# Antibody Fv variants against a TIR domain-containing protein

The target was a TIR domain-containing protein from Pseudomonadota.

Target sequence: MTVSGASRNSWKVLPLPARREPLNLFLSFSDVDADKLRQGLIPASMDDRWFIFFEDGWLYFHRSWTGACIYAVRLDGSPMGVRVIDSWASRDVDHYNSPGADHDRETVTRLIQSLLRR

Starting Fv, numbered sequentially along each chain: VH: EVQLVESGGGLVKPGGSLRLSCAASGFSFYKYAMHWVRQTPEKRLEWVATINPEGDSTYFPDSVKGRFTISRDNAKNSLYLQMNSLRAEDTAVYYCARNNQPGDGPHNAVMDVWGQGTTVTVSS VL: DIVMTQTPLSLSVTPGQPASISCKSSQRVVDKDGEIQLNWYLQKPGQSPQLLIYYAKWRESGVPDRFSGSGSGTDFTLKISRVEAEDVGVYYCMQGVQVPFTFGGGTKVEIK

Co-folded model of the target and the binder:
């Protein structure tokens, strides 16, 4: 089956972290690119660190080995395309040792770009 | 507060065996990939072994593959290195090290916590 | 195997002056997610190595901002804007992208 995309049941997930910091990402996408993002990413090997799925307007970024959610990005559609309207990074030190918000923004942006190049 | 303590080093003759231990405290050991890194008398650092959090995937350089075994006991917060068929070139200070992120795989090594090291001397 | 080459082998620096250490890899050290897997460690006299910089440019918690890392592809640099006595030791770069993980040969930094 060609998956219609990753879903919450495609891999291990933990409850979302209680501690979070807003990222204030300002990104926009074409409808075609946004559809690529909504497909997410299901890990296939130990080289795949991320499980990514879209649910209820949010793109969630989970570490594949623990199931912990590290980032989340909310997408909003309009006639002008799709844009990020909310974003956060985990501050749950049991599951993520954050180097700070600048690194988090760069990492999320790089992961998004990687998803678009697939 | 996060701490790794190695033990089990000593003097051993070529062809001998030694088992190193690493006691972990101050963090959720079972969530982290762990490494062994050695430092030769010439002060070169050489990666020796990696084990994933669950203990079912292990990785070694060719120089020790087949002679060394890495294992862990998550209930005891302990990491082990079994070294067999030891050679003079295995003489080094052996460090255990934690991979920096819970949930990162062994192929993205960043070692944020290191133990004090334990010395292994292989000499006739 | 990815060979990591550091230059210089040693530096003598007047306190308060800058220092720069080069690390060159024989192959690109970028993972499939685009993350540069180049790390810097400092081993102070009598101590074990400690993480200083990861992913080429990010400082580990507690590392002073006089330390900075840069580079991409195969060429990487660690800079210390103003060397202090506590910065004395051996600096190692390391690639963490592919097994076997490999370290540079080290750069010894001393105070004049």
């Amino acid at each position: 089956m060609t998956v219609s995309g990753a879903s919450r049941n495609s891999w291990k997930v933990l409850p979302l972290p209680a501690r979070r910091e807003p990222l204030n990402l300002f990104l926009s996408f074409s409808d075609v690119d946004a559809d690529k993002l909504r497909q997410g990413l299901i890990p296939a090997s130990m080289d795949d660190r991320w499980f990514i799925f879209f649910e209820d307007g949010w793109l969630y970024f989970h570490r594949s080995w623990t199931g912990a959610c590290i980032y989340a990005v909310r997408l909003d559609g309009s006639p002008m395309g799709v844009r990020v309207i909310d974003s956060w990074a985990s501050r749950d030190v049991d599951h993520y040792n954050s180097p700070g918000a600048d690194h988090d923004r760069e990492t999320v942006t790089r992961l998004i770009q990687s998803l678009l190049r697939r | 507060e996060v701490q790794l303590v190695e033990s089990g080093g000593g003097l051993v003759k070529p062809g001998g065996s030694l088992r190193l231990s690493c006691a972990a405290s101050g963090f959720s050991f079972y969530k982290y990939a762990m490494h062994w890194v050695r430092q030769t008398p010439e002060k070169r650092l050489e990666w020796v072994a990696t084990i994933n959090p669950e203990g079912d995937s292990t990785y070694f350089p060719d120089s020790v593959k087949g002679r060394f075994t890495i294992s862990r006991d998550n209930a005891k917060n302990s990491l082990y290195l079994q070294m067999n068929s030891l050679r003079a070139e295995d003489t080094a200070v052996y460090y255990c090290a934690r991979n920096n992120q819970p949930g990162d795989g062994p192929h993205n090594a960043v070692m944020d916590v290191w133990g004090q090291g334990t010395t292994v001397t292989v000499s006739s | 195997d990815i060979v990591m080459t550091q230059t210089p082998l040693s530096l003598s620096v007047t306190p308060g002056q800058p220092a720069s250490i080069s690390c060159k890899s024989s192959q690109r050290v970028v993972d499939k997610d685009g993350e540069i897997q180049l790390n810097w460690y400092l081993q102070k006299p009598g101590q074990s190595p400690q993480l200083l910089i990861y992913y080429a440019k990010w400082r580990e918690s507690g590392v002073p901002d006089r330390f900075s890392g840069s580079g991409s592809g195969t060429d990487f640099t660690l800079k210390i804007s103003r060397v202090e006595a506590e910065d004395v030791g051996v600096y190692y770069c390391m690639q963490g992208v592919q097994v076997p993980f490999t370290f540079g040969g080290g750069t010894k930094v001393e105070i004049k």

All structures and outcomes were computed, not measured by experiment.

## Round 1: heavy-chain S57→E/H107→T

The variant carrying heavy-chain S57→E/H107→T was predicted to bind about as strongly as the starting Fv. Before and after, position 57 in CDR-H2 only grazed target M46, and position 107 in CDR-H3 only grazed target D47. Neither replacement made a firm contact, and the starting Fv remained the working design.

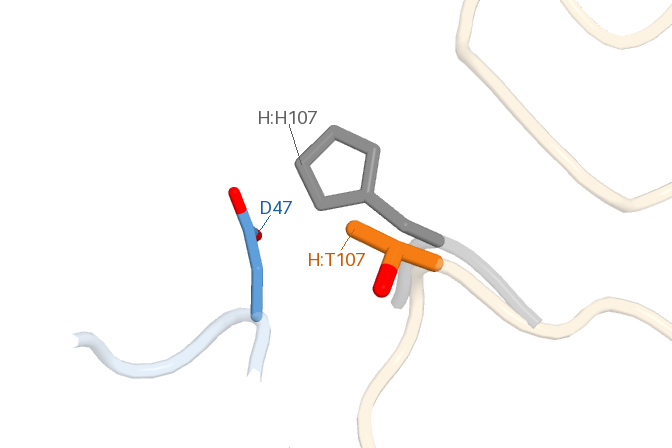
Heavy-chain H107→T beside target D47, with the old side chain gray, the new one orange and the target blue. Throughout, dashed lines are the polar contacts of just the one model drawn; the description keeps to bonds found in a majority of the models.

## Round 2: heavy-chain P102→W/light-chain Y55→S

With heavy-chain P102→W/light-chain Y55→S, the computed outcome was a decline in binding. The CDR-H3 proline had rested against target H95, whereas tryptophan merely brushed target R63. In CDR-L2, the small serine gave up most of tyrosine's contact with target H103. Heavy-chain N100 also lost its backbone hydrogen bond to target N97, and heavy-chain D104 its salt bridge to target R49, suggesting a disturbed CDR-H3. The pair was dropped.

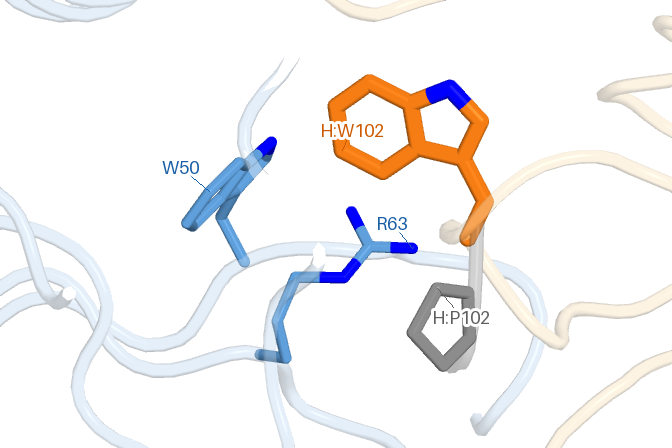
Heavy-chain P102→W with target W50 and R63, the old binder overlaid on the new pose.

## Round 3: light-chain D33→A/K57→V

Light-chain D33→A/K57→V rendered the Fv a weaker predicted binder than the working design. D33 in CDR-L1 had formed a salt bridge with target R49, and K57 in CDR-L2 with target E106. Alanine instead lay against target W50, its backbone hydrogen bond moving from target R110 to S114, while valine found no lasting partner. Nonpolar contact apparently could not repay the lost charge pairing, and neither replacement was kept.

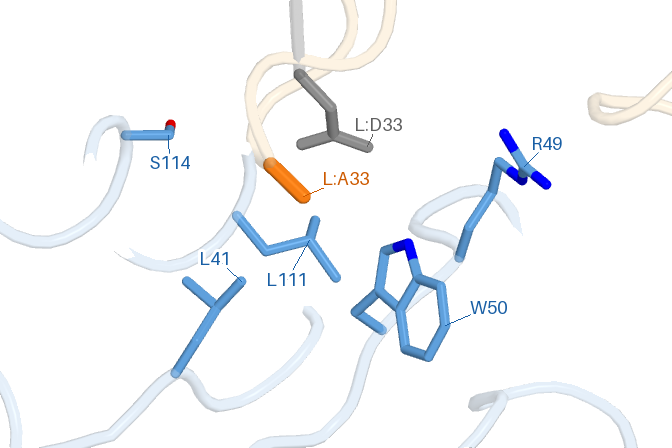
Light-chain D33→A among target L41, R49, W50, L111 and S114.

## Round 4: heavy-chain H107→G/light-chain W58→Y

Heavy-chain H107→G/light-chain W58→Y amounted to a roughly neutral change in modelled binding. Glycine removed only a marginal contact with target D47. The CDR-L2 tryptophan had covered target helix residues D102, H103 and E106. Tyrosine lay against target P99 and H103 and hydrogen-bonded to E106, plausibly an even trade between aromatic rings. The working design stood.

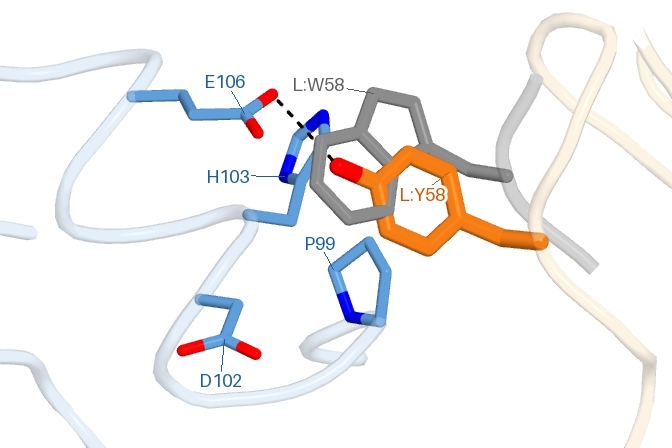
Light-chain W58→Y against target P99, D102, H103 and E106.

## Round 5: heavy-chain Q101→T/light-chain W58→Y

The heavy-chain Q101→T/light-chain W58→Y variant was predicted to bind more weakly than the working design. Q101 in CDR-H3 had lain along target Y96 and N97 and hydrogen-bonded to the N97 backbone, but the shorter threonine scarcely reached N97. Tyrosine repeated its contacts from round 4, so losing the glutamine was the likelier cause. Both replacements were discarded.

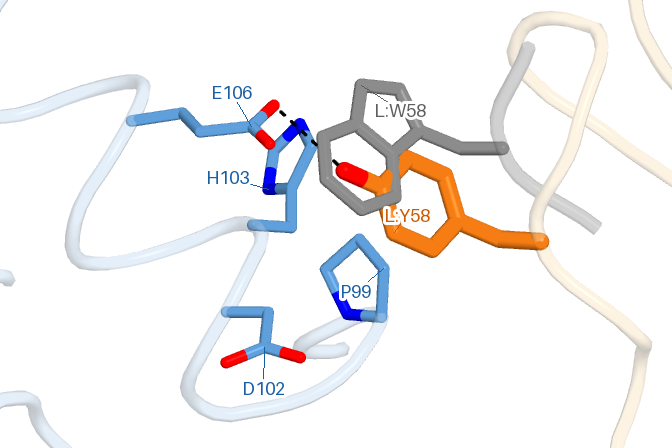
Light-chain W58→Y in this variant, with target P99, D102, H103 and E106.

## Round 6: light-chain G34→W/K57→N

After light-chain G34→W/K57→N, predicted binding declined. In CDR-L1, tryptophan spread over target R110, S114 and R117, where glycine had hardly met R110. However, neighboring light-chain D33 lost its backbone hydrogen bond to R110, and the neutral asparagine could not keep lysine's salt bridge to target E106. These losses may have outweighed the added surface, and the pair was set aside.

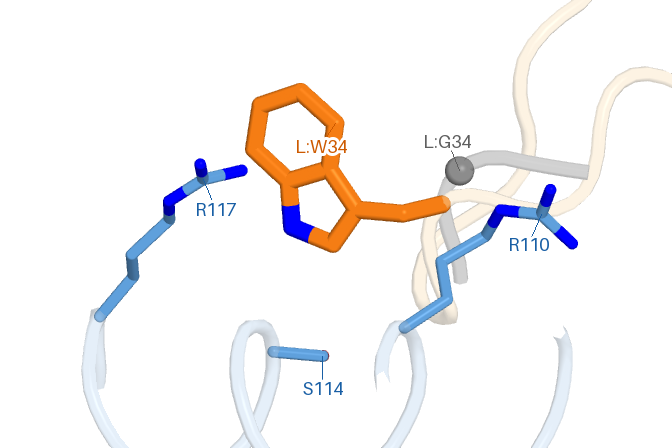
Light-chain G34→W beside target R110, S114 and R117.

## Round 7: heavy-chain S57→Y/N108→R

Heavy-chain S57→Y/N108→R made the Fv a stronger predicted binder. Tyrosine settled against target M46 and W65, nonpolar side chains well suited to an aromatic ring, where serine had only skimmed M46. In CDR-H3, arginine kept asparagine's contact with target R49 and added a hydrogen bond to the target D47 backbone, although it brought positive charge close to R49. Either replacement could have supplied the gain, and both entered the working design.

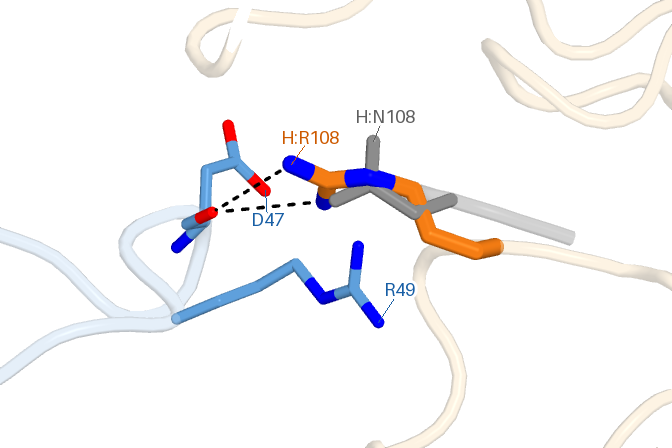
Heavy-chain N108→R near target D47 and R49.

## Round 8: light-chain Y54→S/Y55→R

Light-chain Y54→S/Y55→R was essentially neutral for computed binding. Serine at framework position 54 lost tyrosine's contact with target P99, while arginine at 55 stayed against target H103 and hydrogen-bonded to H103 and T107. Elsewhere, heavy-chain K31 gained a salt bridge to target D94, and light-chain D31 lost its bridge to target R49. Gains and losses seemed to cancel, and the working design was unchanged.

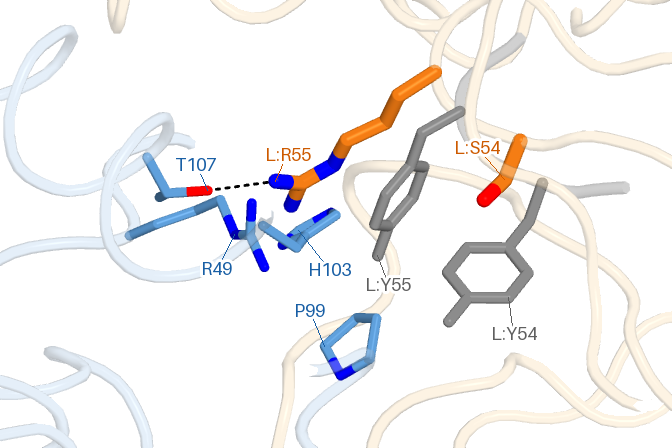
Light-chain Y54→S/Y55→R with target R49, P99, H103 and T107.

## Round 9: heavy-chain S28→K/light-chain E60→A

The Fv with heavy-chain S28→K/light-chain E60→A was expected to bind more strongly than the working design. Serine in CDR-H1 had lacked a stable partner, but the longer, positive lysine reached target D94 and formed a salt bridge. Position 60 in CDR-L2 made no lasting contact as either residue. The new charge pair was the most direct explanation, though it was not tested alone. Both replacements were carried forward.

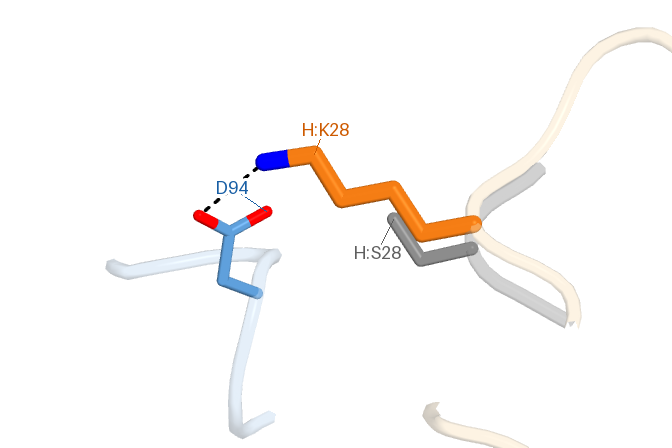
Heavy-chain S28→K beside target D94.

## Round 10: heavy-chain G105→Q/light-chain Q37→W

For heavy-chain G105→Q/light-chain Q37→W, the predicted outcome was an improvement in binding. Glycine in CDR-H3 had only brushed target W65, whereas glutamine fitted against target R49 and W65 and hydrogen-bonded to the D47 backbone. In CDR-L1, tryptophan turned a glancing contact with R49 into close packing, and light-chain E35 gained a salt bridge to the same arginine. Enclosing R49 more fully probably helped, and both replacements joined the working design.

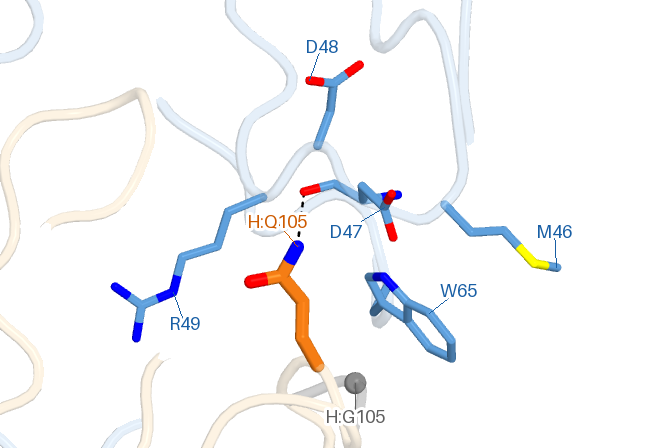
Heavy-chain G105→Q among target M46, D47, D48, R49 and W65.

## Round 11: heavy-chain D104→E/light-chain K57→Y

Heavy-chain D104→E/light-chain K57→Y left the Fv a far weaker predicted binder. Glutamate in CDR-H3 preserved aspartate's salt bridges to target R49 and R63, but tyrosine forfeited lysine's bridge to target E106 and made no steady contact. That loss echoed rounds 3 and 6. The longer acid may also have strained its loop, since heavy-chain Q105 lost its hydrogen bond to the target D47 backbone. Neither replacement was retained.

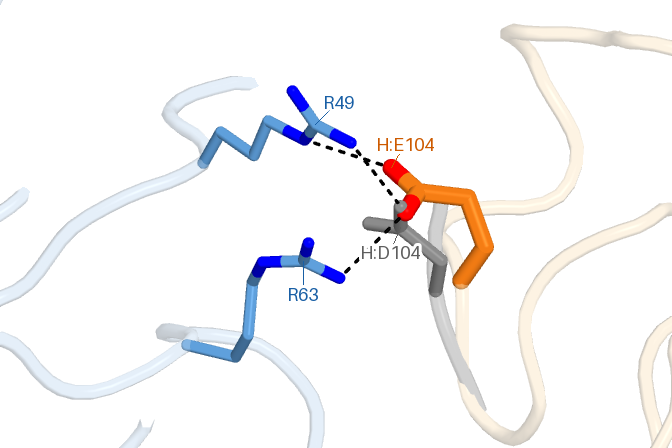
Heavy-chain D104→E with target R49 and R63.

## Round 12: light-chain W37→M/W58→Y

Light-chain W37→M/W58→Y came out about level with the working design in modelled binding. Methionine lost tryptophan's contact with target R49, and tyrosine again traded target D102 for P99 and a hydrogen bond to E106. Heavy-chain Y57 came away from target M46 and W65, while heavy-chain K31, P102 and D104 gained contacts with target D94, N97 and W65, respectively. These shifts may have offset one another. The working design kept its tryptophans.

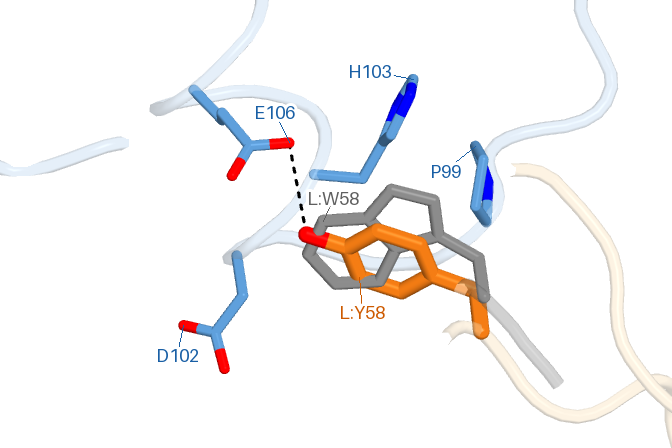
Light-chain W58→Y alongside target P99, D102, H103 and E106.

## Round 13: heavy-chain Y57→M/P102→W

The heavy-chain Y57→M/P102→W variant was predicted to bind far more weakly than the working design. Methionine held target W65 but lost M46. Tryptophan covered target V93 through N97, more than proline's D94 through Y96, and hydrogen-bonded to the V93 backbone. Yet heavy-chain Y32 and Q101 lost their hydrogen bonds to target N97. As round 2 also suggested, the rigid proline may have held its neighbors in place. The pair was dropped.

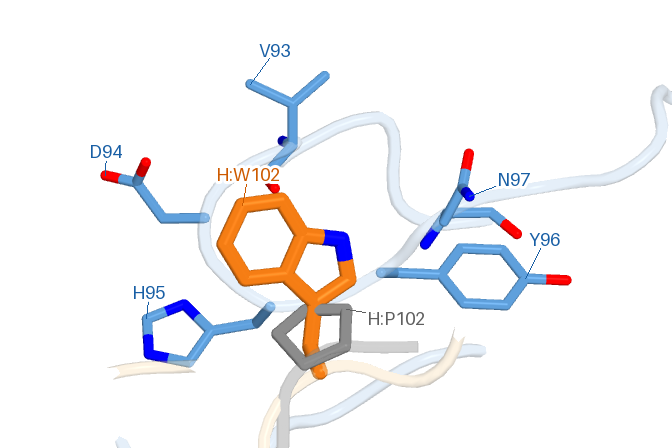
Heavy-chain P102→W along target V93, D94, H95, Y96 and N97.

## Round 14: heavy-chain D104→Y/light-chain W37→E

With heavy-chain D104→Y/light-chain W37→E, computed binding declined. Tyrosine leaned on target W65 but, being uncharged, could not reproduce aspartate's salt bridges to target R49 and R63. Glutamate lost tryptophan's contact with R49 despite its complementary charge. Because losing that tryptophan had been tolerated in round 12, the missing aspartate was the more probable cause. Neither replacement was kept.

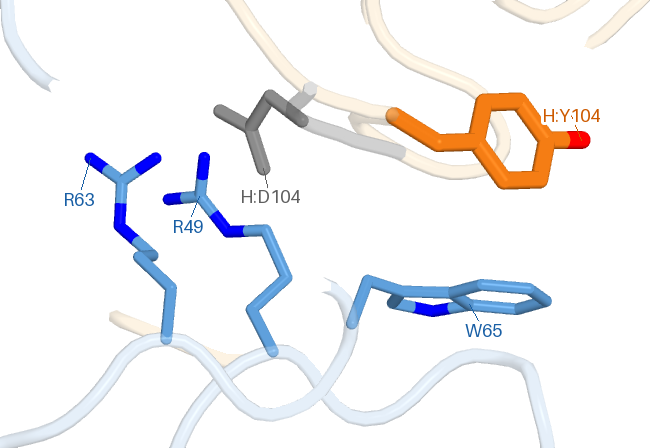
Heavy-chain D104→Y with target R49, R63 and W65.

## The final design

The best design combined heavy-chain S28→K/S57→Y/G105→Q/N108→R with light-chain Q37→W/E60→A. It was predicted to bind far better than the starting Fv, with a confidently modelled interface.

Final sequence: VH: EVQLVESGGGLVKPGGSLRLSCAASGFKFYKYAMHWVRQTPEKRLEWVATINPEGDYTYFPDSVKGRFTISRDNAKNSLYLQMNSLRAEDTAVYYCARNNQPGDQPHRAVMDVWGQGTTVTVSS VL: DIVMTQTPLSLSVTPGQPASISCKSSQRVVDKDGEIWLNWYLQKPGQSPQLLIYYAKWRASGVPDRFSGSGSGTDFTLKISRVEAEDVGVYYCMQGVQVPFTFGGGTKVEIK

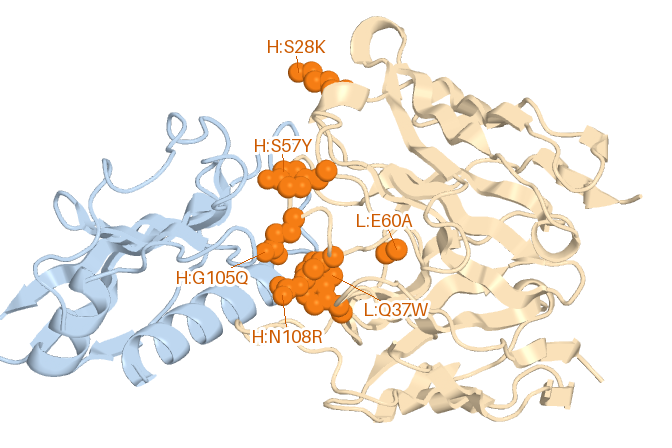
The whole final complex, with the target pale blue, the binder pale orange and side chains that differ from the start as orange spheres.

## What the predictions favored

The predictions favored complementary charges in specific places: heavy-chain D104 at target R49 and R63, heavy-chain K28 at target D94, and light-chain K57 at target E106. Along the target loop from D94 to N97, they preferred a long hydrogen-bonding glutamine at heavy-chain 101 beside a rigid proline at 102.

Around target M46, D47, R49 and W65, they favored larger side chains, with an aromatic ring at heavy-chain 57 and long hydrogen-bond donors at heavy-chain 105 and 108. Light-chain 58 accepted tryptophan or tyrosine against the target helix, while heavy-chain 107 and light-chain 37 appeared to allow some variation.

The changes to avoid were removing the charge at light-chain 57 or heavy-chain 104, shortening heavy-chain Q101, and putting tryptophan at heavy-chain 102. Because replacements came in pairs, each preference remained an inference. Overall, the predictions favored added packing where it left the key salt bridges and the hydrogen bonds to target N97 intact.